Mutations in a nanobody designed against a PilZ domain-containing protein

Target, a PilZ domain-containing protein from Erythrobacteraceae: MQTRTTNRQGSDIVLNCRAPVQPAQAILCDISETGCRIELFDGHVDKGATIFFEIDERNEIAGQIVWVRGNEAGVKFMHKLGGAVRRALEL

Starting nanobody, numbered sequentially along the chain: QVQLVESGGGLVQAGGSLRLSCAASGFTISTFWMWWYRQAPGKEREWVAAIDASGRYTWYADSVKGRFTISRDNAKNTVYLQMNSLKPEDTAVYYCNVVIPGEEEDSYDYWGQGTQVTVSA

Structure prediction before any mutation:
């Protein structure tokens, strides 16, 4: 399941997240089975930090921040995304 | 120079236990996640467990939940995999893995040479 605004076309997925306890929102871009690039609306993450994404009411994924550039960061997921999560993200 | 060295593998009967160690050098594990993977002959490498930098969060593949425990000792720069209630299907080479952030958008995967675990029926 994917949440987005009506003014976006082909837009990426906006999810609530926490890193690891600080709540935030991120746009998940370039999502693959093993990772993604994120854009944070507000806040900062450090290289190596743990980030959690709330996919839907039943699914949460975690990853390590593997690089940071400004408000963008790369994430490696804890393992390859499973079918339930991929369906929830409409991948 | 980053290096990961696994040890503790061996031959064990089904139902037995082993503890694997992954000694790291060339970097300090305290700020990075650590992973265990395994690969059985003729099969793809599969994820087994992960532990975050703090040790507060751990994750396990469904096939090992309740039997395996990942832990870390940052003072010894070492990660462990305690394997209990071993089954023949746990037979594999076990690898530890780290992803170290680099400059800008780079990151680097490092793998150990692996340690063989063989579980006899």
């Amino acid at each position: 399941m994917q949440t987005r605004t009506t003014n976006r076309q082909g837009s990426d997925i906006v999810l609530n997240c926490r890193a690891p306890v600080q709540p935030a929102q991120a746009i998940l871009c370039d999502i693959s089975e093993t990772g993604c690039r994120i854009e944070l609306f507000d806040g900062h993450v450090d290289k190596g930090a743990t980030i959690f994404f709330e996919i839907d009411e039943r699914n949460e994924i975690a990853g390590q921040i593997v690089w940071v550039r400004g408000n963008e960061a790369g994430v490696k997921f804890m393992h390859k995304l499973g079918g339930a999560v991929r369906r929830a993200l409409e991948l | 120079q980053v290096q990961l060295v696994e040890s503790g593998g061996g031959l064990v009967q089904a139902g037995g236990s082993l503890r694997l160690s992954c000694a790291a050098s060339g970097f300090t594990i305290s700020t990075f996640w650590m992973w265990w993977y395994r690969q059985a002959p003729g099969k793809e490498r599969e994820w087994v467990a992960a532990i975050d930098a703090s040790g507060r969060y751990t994750w396990y593949a469904d096939s090992v939940k309740g039997r395996f425990t990942i832990s870390r000792d940052n003072a010894k720069n070492t990660v462990y995999l305690q394997m209990n209630s071993l089954k023949p299907e746990d037979t594999a080479v076990y690898y530890c893995n780290v992803v170290i952030p680099g400059e800008e958008e780079d990151s680097y995967d490092y793998w150990g040479q692996g340690t063989q675990v063989t579980v006899s029926a």

All structures and binding effects were predicted from computer models, and none was measured.

1. Owing to V99Y in the binder's CDR3, the complex was predicted to become neither appreciably stronger nor weaker. Tyrosine lay against target V66 and K76 as valine had, but the backbone hydrogen bond to target Q64 disappeared. Binder E105 also lost its contacts with target W67 and R69, along with its proximity to the like-charged target E72. These changes may have offset one another, and the mutation was not kept.

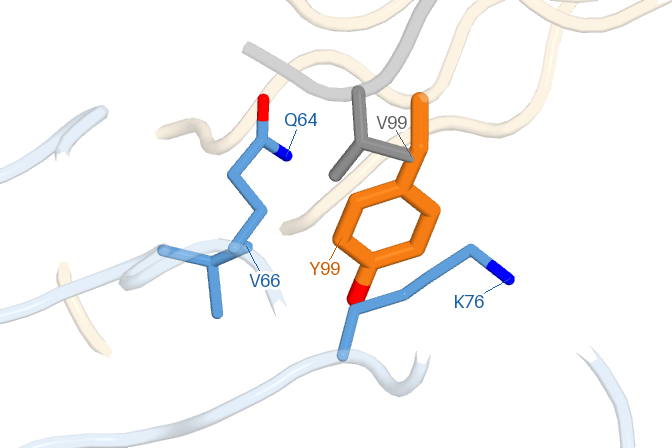
V99Y beside target Q64, V66 and K76, with the old side chain in gray, the new one in orange and target residues in blue. Each close-up shows one of several predicted models, with close polar atoms joined by dashes; a bond that most other predictions lack is treated as absent in the text.

2. W35I in CDR1 sharply lowered the predicted affinity. Tryptophan had rested against target Q64 and K76 and hydrogen-bonded to the backbone of M78, whereas the isoleucine variant could not be placed reliably on the target. A short aliphatic side chain probably could not replace the broad ring and its hydrogen bond donor.

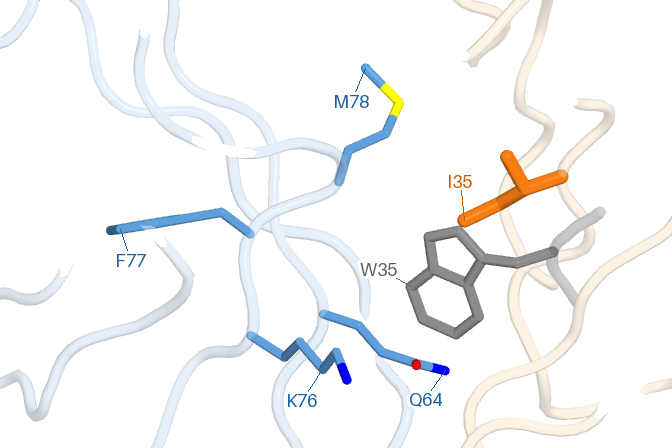
W35I beside target Q64, K76, F77 and M78.

3. Y57E in CDR2, compared with the best design so far, produced much looser binding in the model. Tyrosine had leaned on target F52, and with glutamate no dependable binding arrangement emerged. A carboxylate was presumably a poor partner for that nonpolar ring.

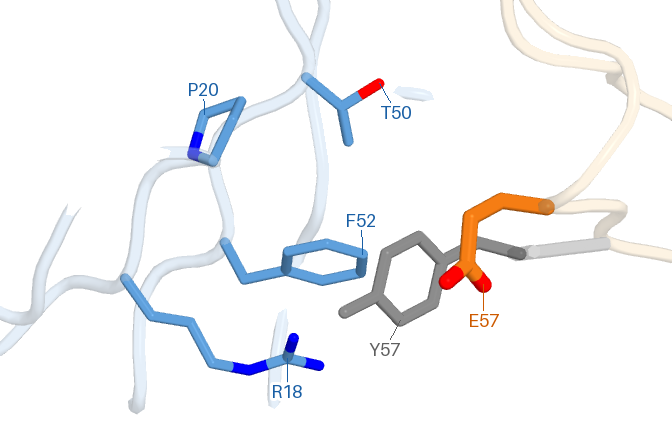
Y57E beside target R18, P20, T50 and F52.

4. The predicted effect of W35F was strongly unfavorable for binding, and the variant's position on the target was uncertain. Phenylalanine preserved an aromatic ring but had no NH to offer the backbone of target M78. Together with W35I, this suggested that the site needed tryptophan's hydrogen bond, its larger surface, or both.

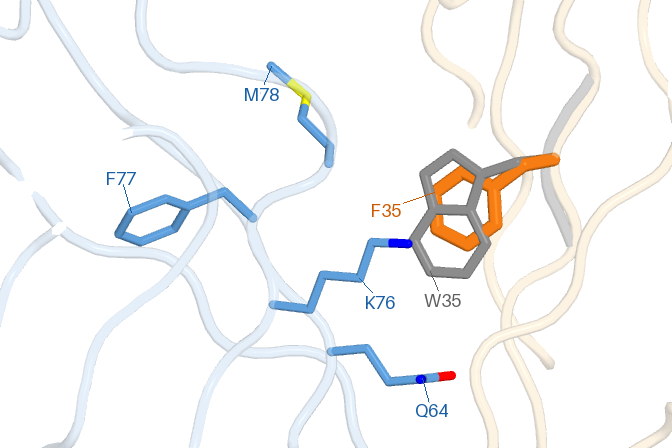
W35F, laid onto the earlier design's pose, with target Q64, K76, F77 and M78.

5. In the model, E104W in CDR3 appeared to leave the binder worse at binding the target. Glutamate had only grazed target W67 and V68, while tryptophan settled against target R69. The added contact did not explain the decline, although removing a negative charge near that arginine may have mattered.

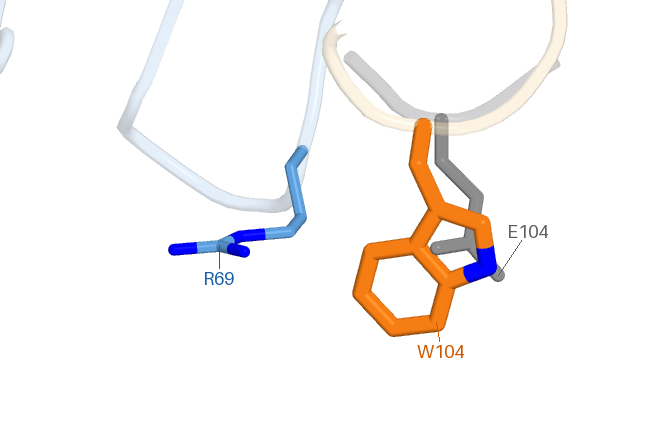
E104W beside target R69.

6. E105D in CDR3 came out as a predicted loss. Like glutamate, aspartate touched target W67 and formed a salt bridge with R69. It also added a backbone hydrogen bond to W67, lay against R69 and avoided the like charge of target E72. These apparently helpful changes left the result unexplained.

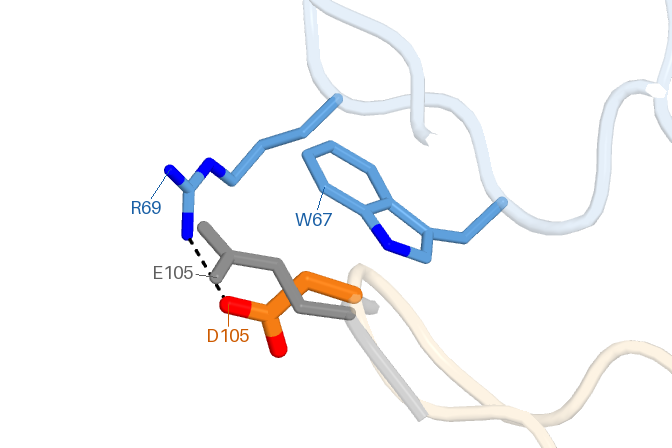
E105D beside target W67 and R69.

7. Owing to G102F in CDR3, the modelled complex weakened. Glycine's backbone hydrogen bond to target K47 gave way to a contact between phenylalanine and target R4. Binder W47, Y57 and W59 gained contacts, but binder V99 lost its bond to target Q64, and P101 and S107 parted from target K47 and V66, respectively. The bulky residue probably disturbed the seating of the loop.

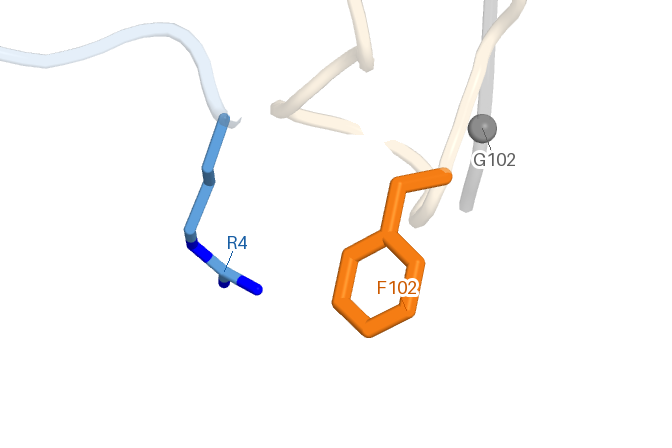
G102F with target R4, the old binder laid onto the new pose.

8. G102W lowered the binder's predicted affinity. Tryptophan found no consistent partner, and the backbone hydrogen bonds from this position to target K47 and from binder V99 to target Q64 were again lost, although binder W47 reached target M78. Both aromatic variants suggested that the loop relied on glycine's small size or backbone freedom.

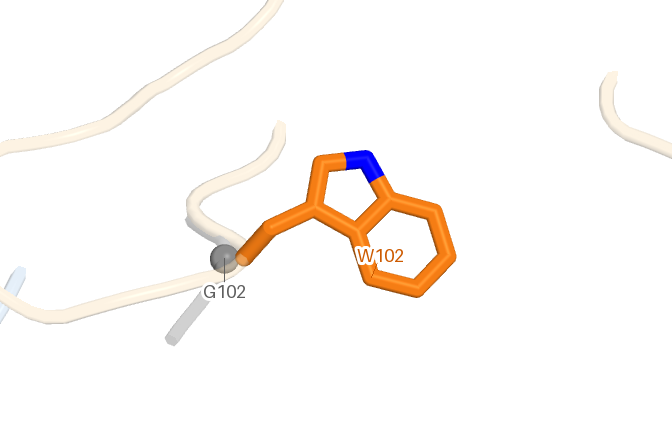
G102W, the old binder laid onto the new pose, with no target residue near enough to draw.

9. F32S in CDR1, compared with the best design so far (still the starting nanobody), produced tighter predicted binding and was carried forward. Both residues merely brushed target Q64, and the new contacts arose elsewhere. Binder W47 met target M78, binder G102 formed a hydrogen bond with target V66 through their backbones, and binder E103 made a salt bridge with target K47. Removing a large, little-used ring may have let the neighboring loop settle.

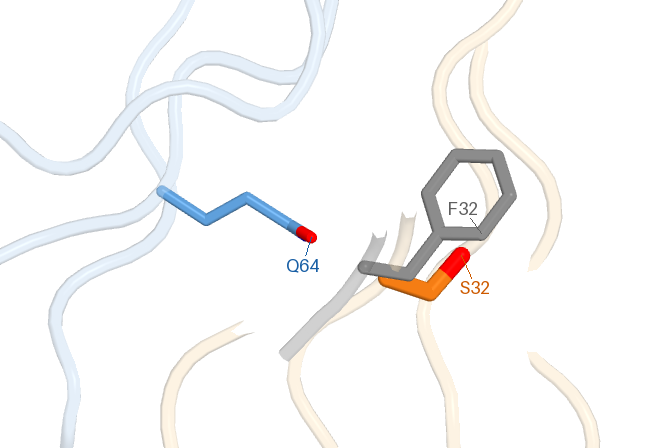
F32S beside target Q64.

10. The computed effect of Y57R on the F32S design was very unfavorable for binding. Tyrosine had contacted target P20 and F52. Arginine retained only F52 and brought its positive charge near target R18, while the recently gained bonds of binder G102 and E103 vanished. Repulsion may have contributed, but since glutamate had also fared badly, loss of the aromatic ring was the likelier common cause.

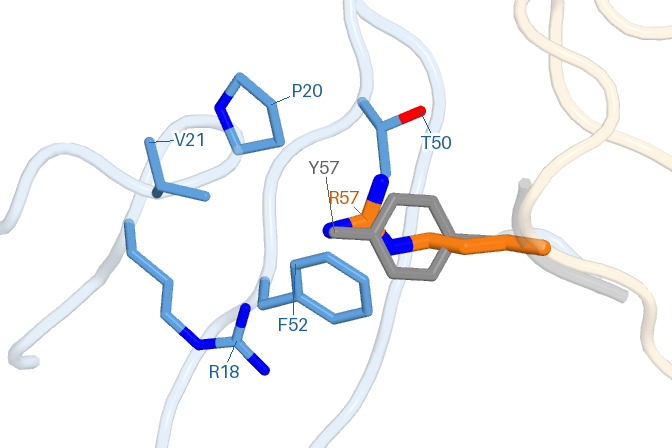
Y57R beside target R18, P20, V21, T50 and F52.

11. In the model, E105Y appeared to leave the binder better at binding the target, and it joined F32S in the best design so far. Tyrosine gave up the salt bridge with target R69 but still lay against W67 and R69. It hydrogen-bonded to target E72, where glutamate had placed a like charge, and binder E104 gained a contact with R69. Aspartate had also avoided E72 without benefit, so the ring and new hydrogen bond probably mattered beyond any relief of repulsion.

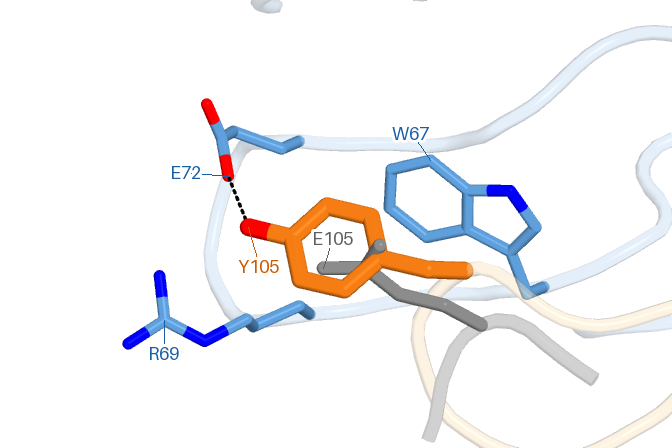
E105Y beside target W67, R69 and E72.

12. V99E registered as a predicted loss. Glutamate retained the backbone hydrogen bond to target Q64 and the contact with target K76, and both it and binder D109 gained salt bridges to that lysine. The contacts did not account for the outcome. One possibility was that drawing a charge out of water cost more than the salt bridges returned.

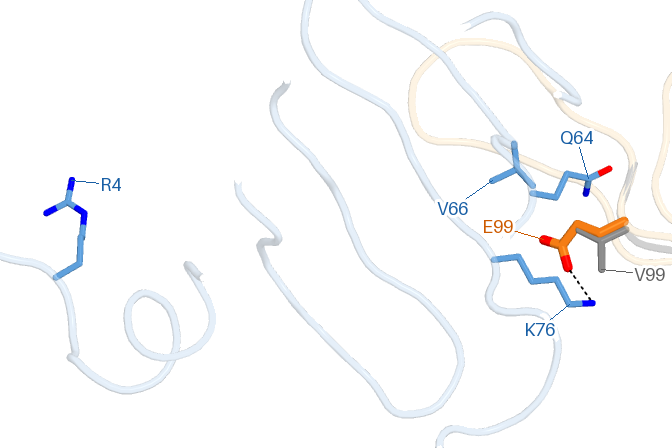
V99E beside target R4, Q64, V66 and K76.

13. Owing to W33Y in CDR1, the complex was predicted to weaken. Tyrosine kept a hydrogen bond to target T50 and added bonds to the backbone of G48 and T50, but lost tryptophan's contacts with target A62 and G63 and the backbone bond to Q64. Neighboring contacts shifted around target M78, binder D52 lost its bond to target T50, and binder Y57 left target P20. The new bonds apparently did not repay this rearrangement.

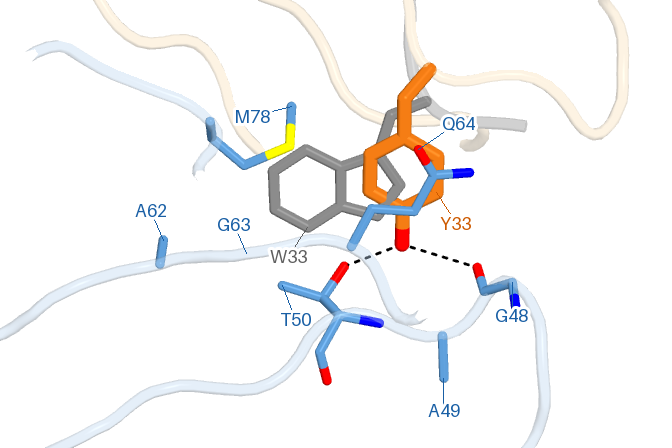
W33Y beside target G48, T50, A62, G63, Q64 and M78.

14. D52A in CDR2 reduced the computed affinity. Aspartate had hydrogen-bonded to target T50, which alanine hardly reached, and the salt bridge between binder E103 and target K47 also disappeared. The threonine hydroxyl probably favored a short polar partner here.

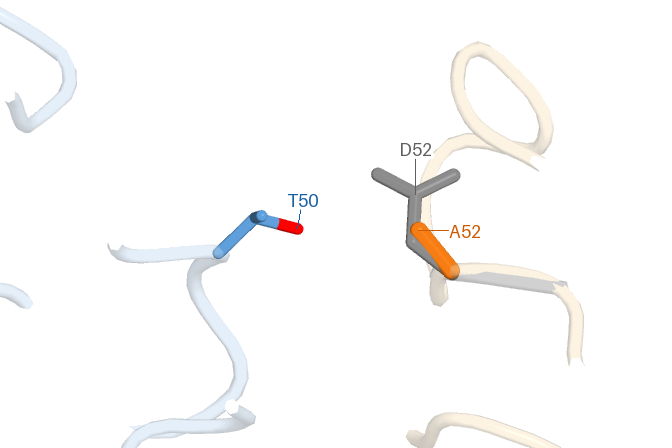
D52A beside target T50.

15. D52H, set against the best design so far, produced far looser predicted binding. No trustworthy placement of the variant emerged, so the fate of the bond to target T50 was unknown. Histidine could in principle have formed a hydrogen bond, but its ring may have been too large or poorly oriented for the space aspartate had occupied.

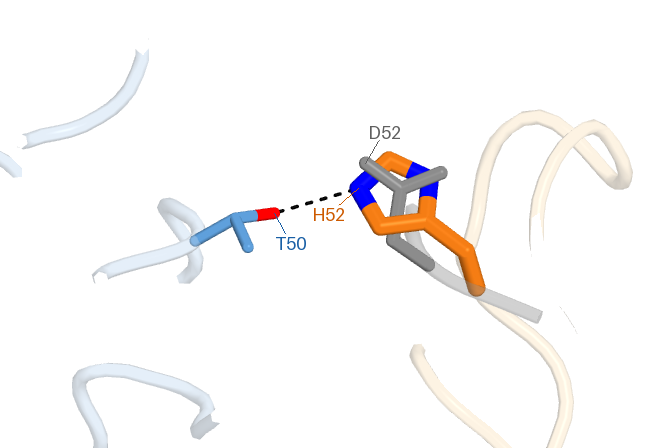
D52H beside target T50.

16. The modelled effect of Y57Q was heavily unfavorable for binding. Glutamine lost the contact with target P20 and only skimmed F52. Binder E103 and Y105 also lost interactions with target K47 and R69, respectively, although binder D109 gained a salt bridge to target K76. A neutral replacement had now fared badly too, which strengthened the inference that the ring mattered.

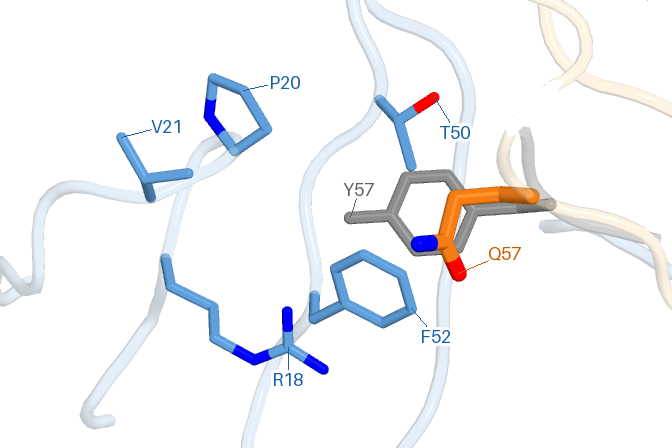
Y57Q beside target R18, P20, V21, T50 and F52.

17. In the model, W33S appeared to make the binder better at binding the target, and it was kept alongside F32S and E105Y. Serine gave up target T50, A62 and G63 but still touched Q64 and M78. Unlike tyrosine, it preserved the backbone hydrogen bond to Q64 and added a side-chain bond to that residue. Binder W35 gained contacts with target Q64 and M78 and a bond to the backbone of F77. This closer fit seemingly outweighed the further losses between binder Y57 and target P20 and between binder G102 and target V66.

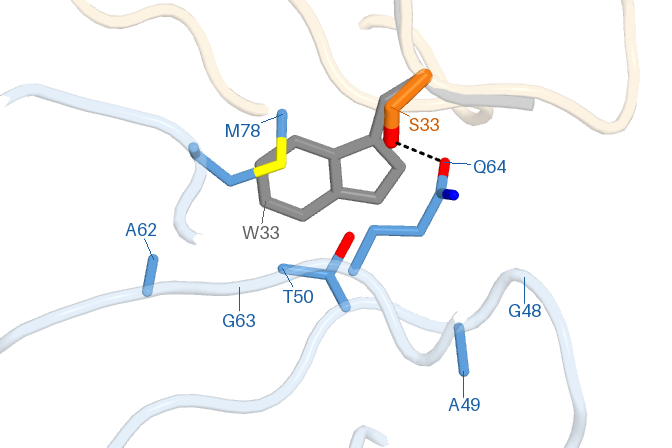
W33S beside target G48, T50, A62, G63, Q64 and M78.

18. Y57W came out roughly neutral for predicted binding, and tyrosine was retained. Tryptophan maintained the contact with target F52 and added one with T50. It was the only tolerated replacement of those tried here, consistent with a need for an aromatic face and little reward for a larger one.

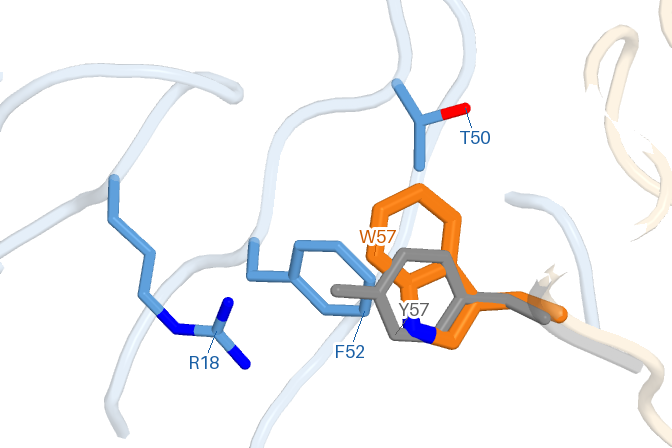
Y57W beside target R18, T50 and F52.

The best design overall carried F32S, W33S and E105Y. It was predicted to bind far better than the starting nanobody, and its interface was modelled with confidence.

Final sequence: QVQLVESGGGLVQAGGSLRLSCAASGFTISTSSMWWYRQAPGKEREWVAAIDASGRYTWYADSVKGRFTISRDNAKNTVYLQMNSLKPEDTAVYYCNVVIPGEEYDSYDYWGQGTQVTVSA

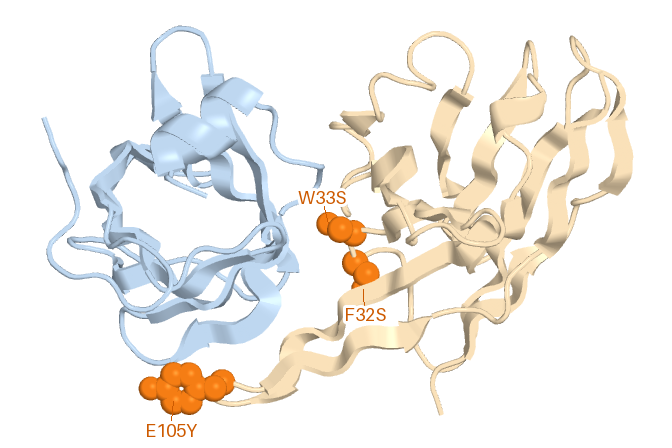
The whole final complex, with the target in pale blue, the binder in pale orange and the side chains changed by F32S, W33S and E105Y as orange spheres.

The predictions favored a binder that covered the target's strands and adjoining loop with well-placed aromatic residues. Binder position 35 preferred tryptophan, which lay against target Q64, K76 and M78 and bonded to the backbone of F77 and M78. Position 57 called for tyrosine or tryptophan against target F52, and position 105 did best with tyrosine beside target W67, R69 and E72. Binder W47 and W59 added contacts around target M78 and H79, though neither was varied.

Elsewhere, the predictions favored compact binder residues: serine at 32, serine at 33 to bond with target Q64, and glycine at 102 by target K47. Valine sufficed at 99, with tyrosine about equal. Binder E103 and E104 supplied the final salt bridges to target K47 and R69, respectively. Aspartate was preferred at 52, although it was tested only before W33S and was not among the final contacts.

The models disfavored nonaromatic residues at 57, smaller substitutes at 35, tyrosine at 33, large rings at 102 or 104, glutamate at 99 and aspartate at 105. An extra contact or salt bridge was, by itself, an unreliable sign of better predicted binding.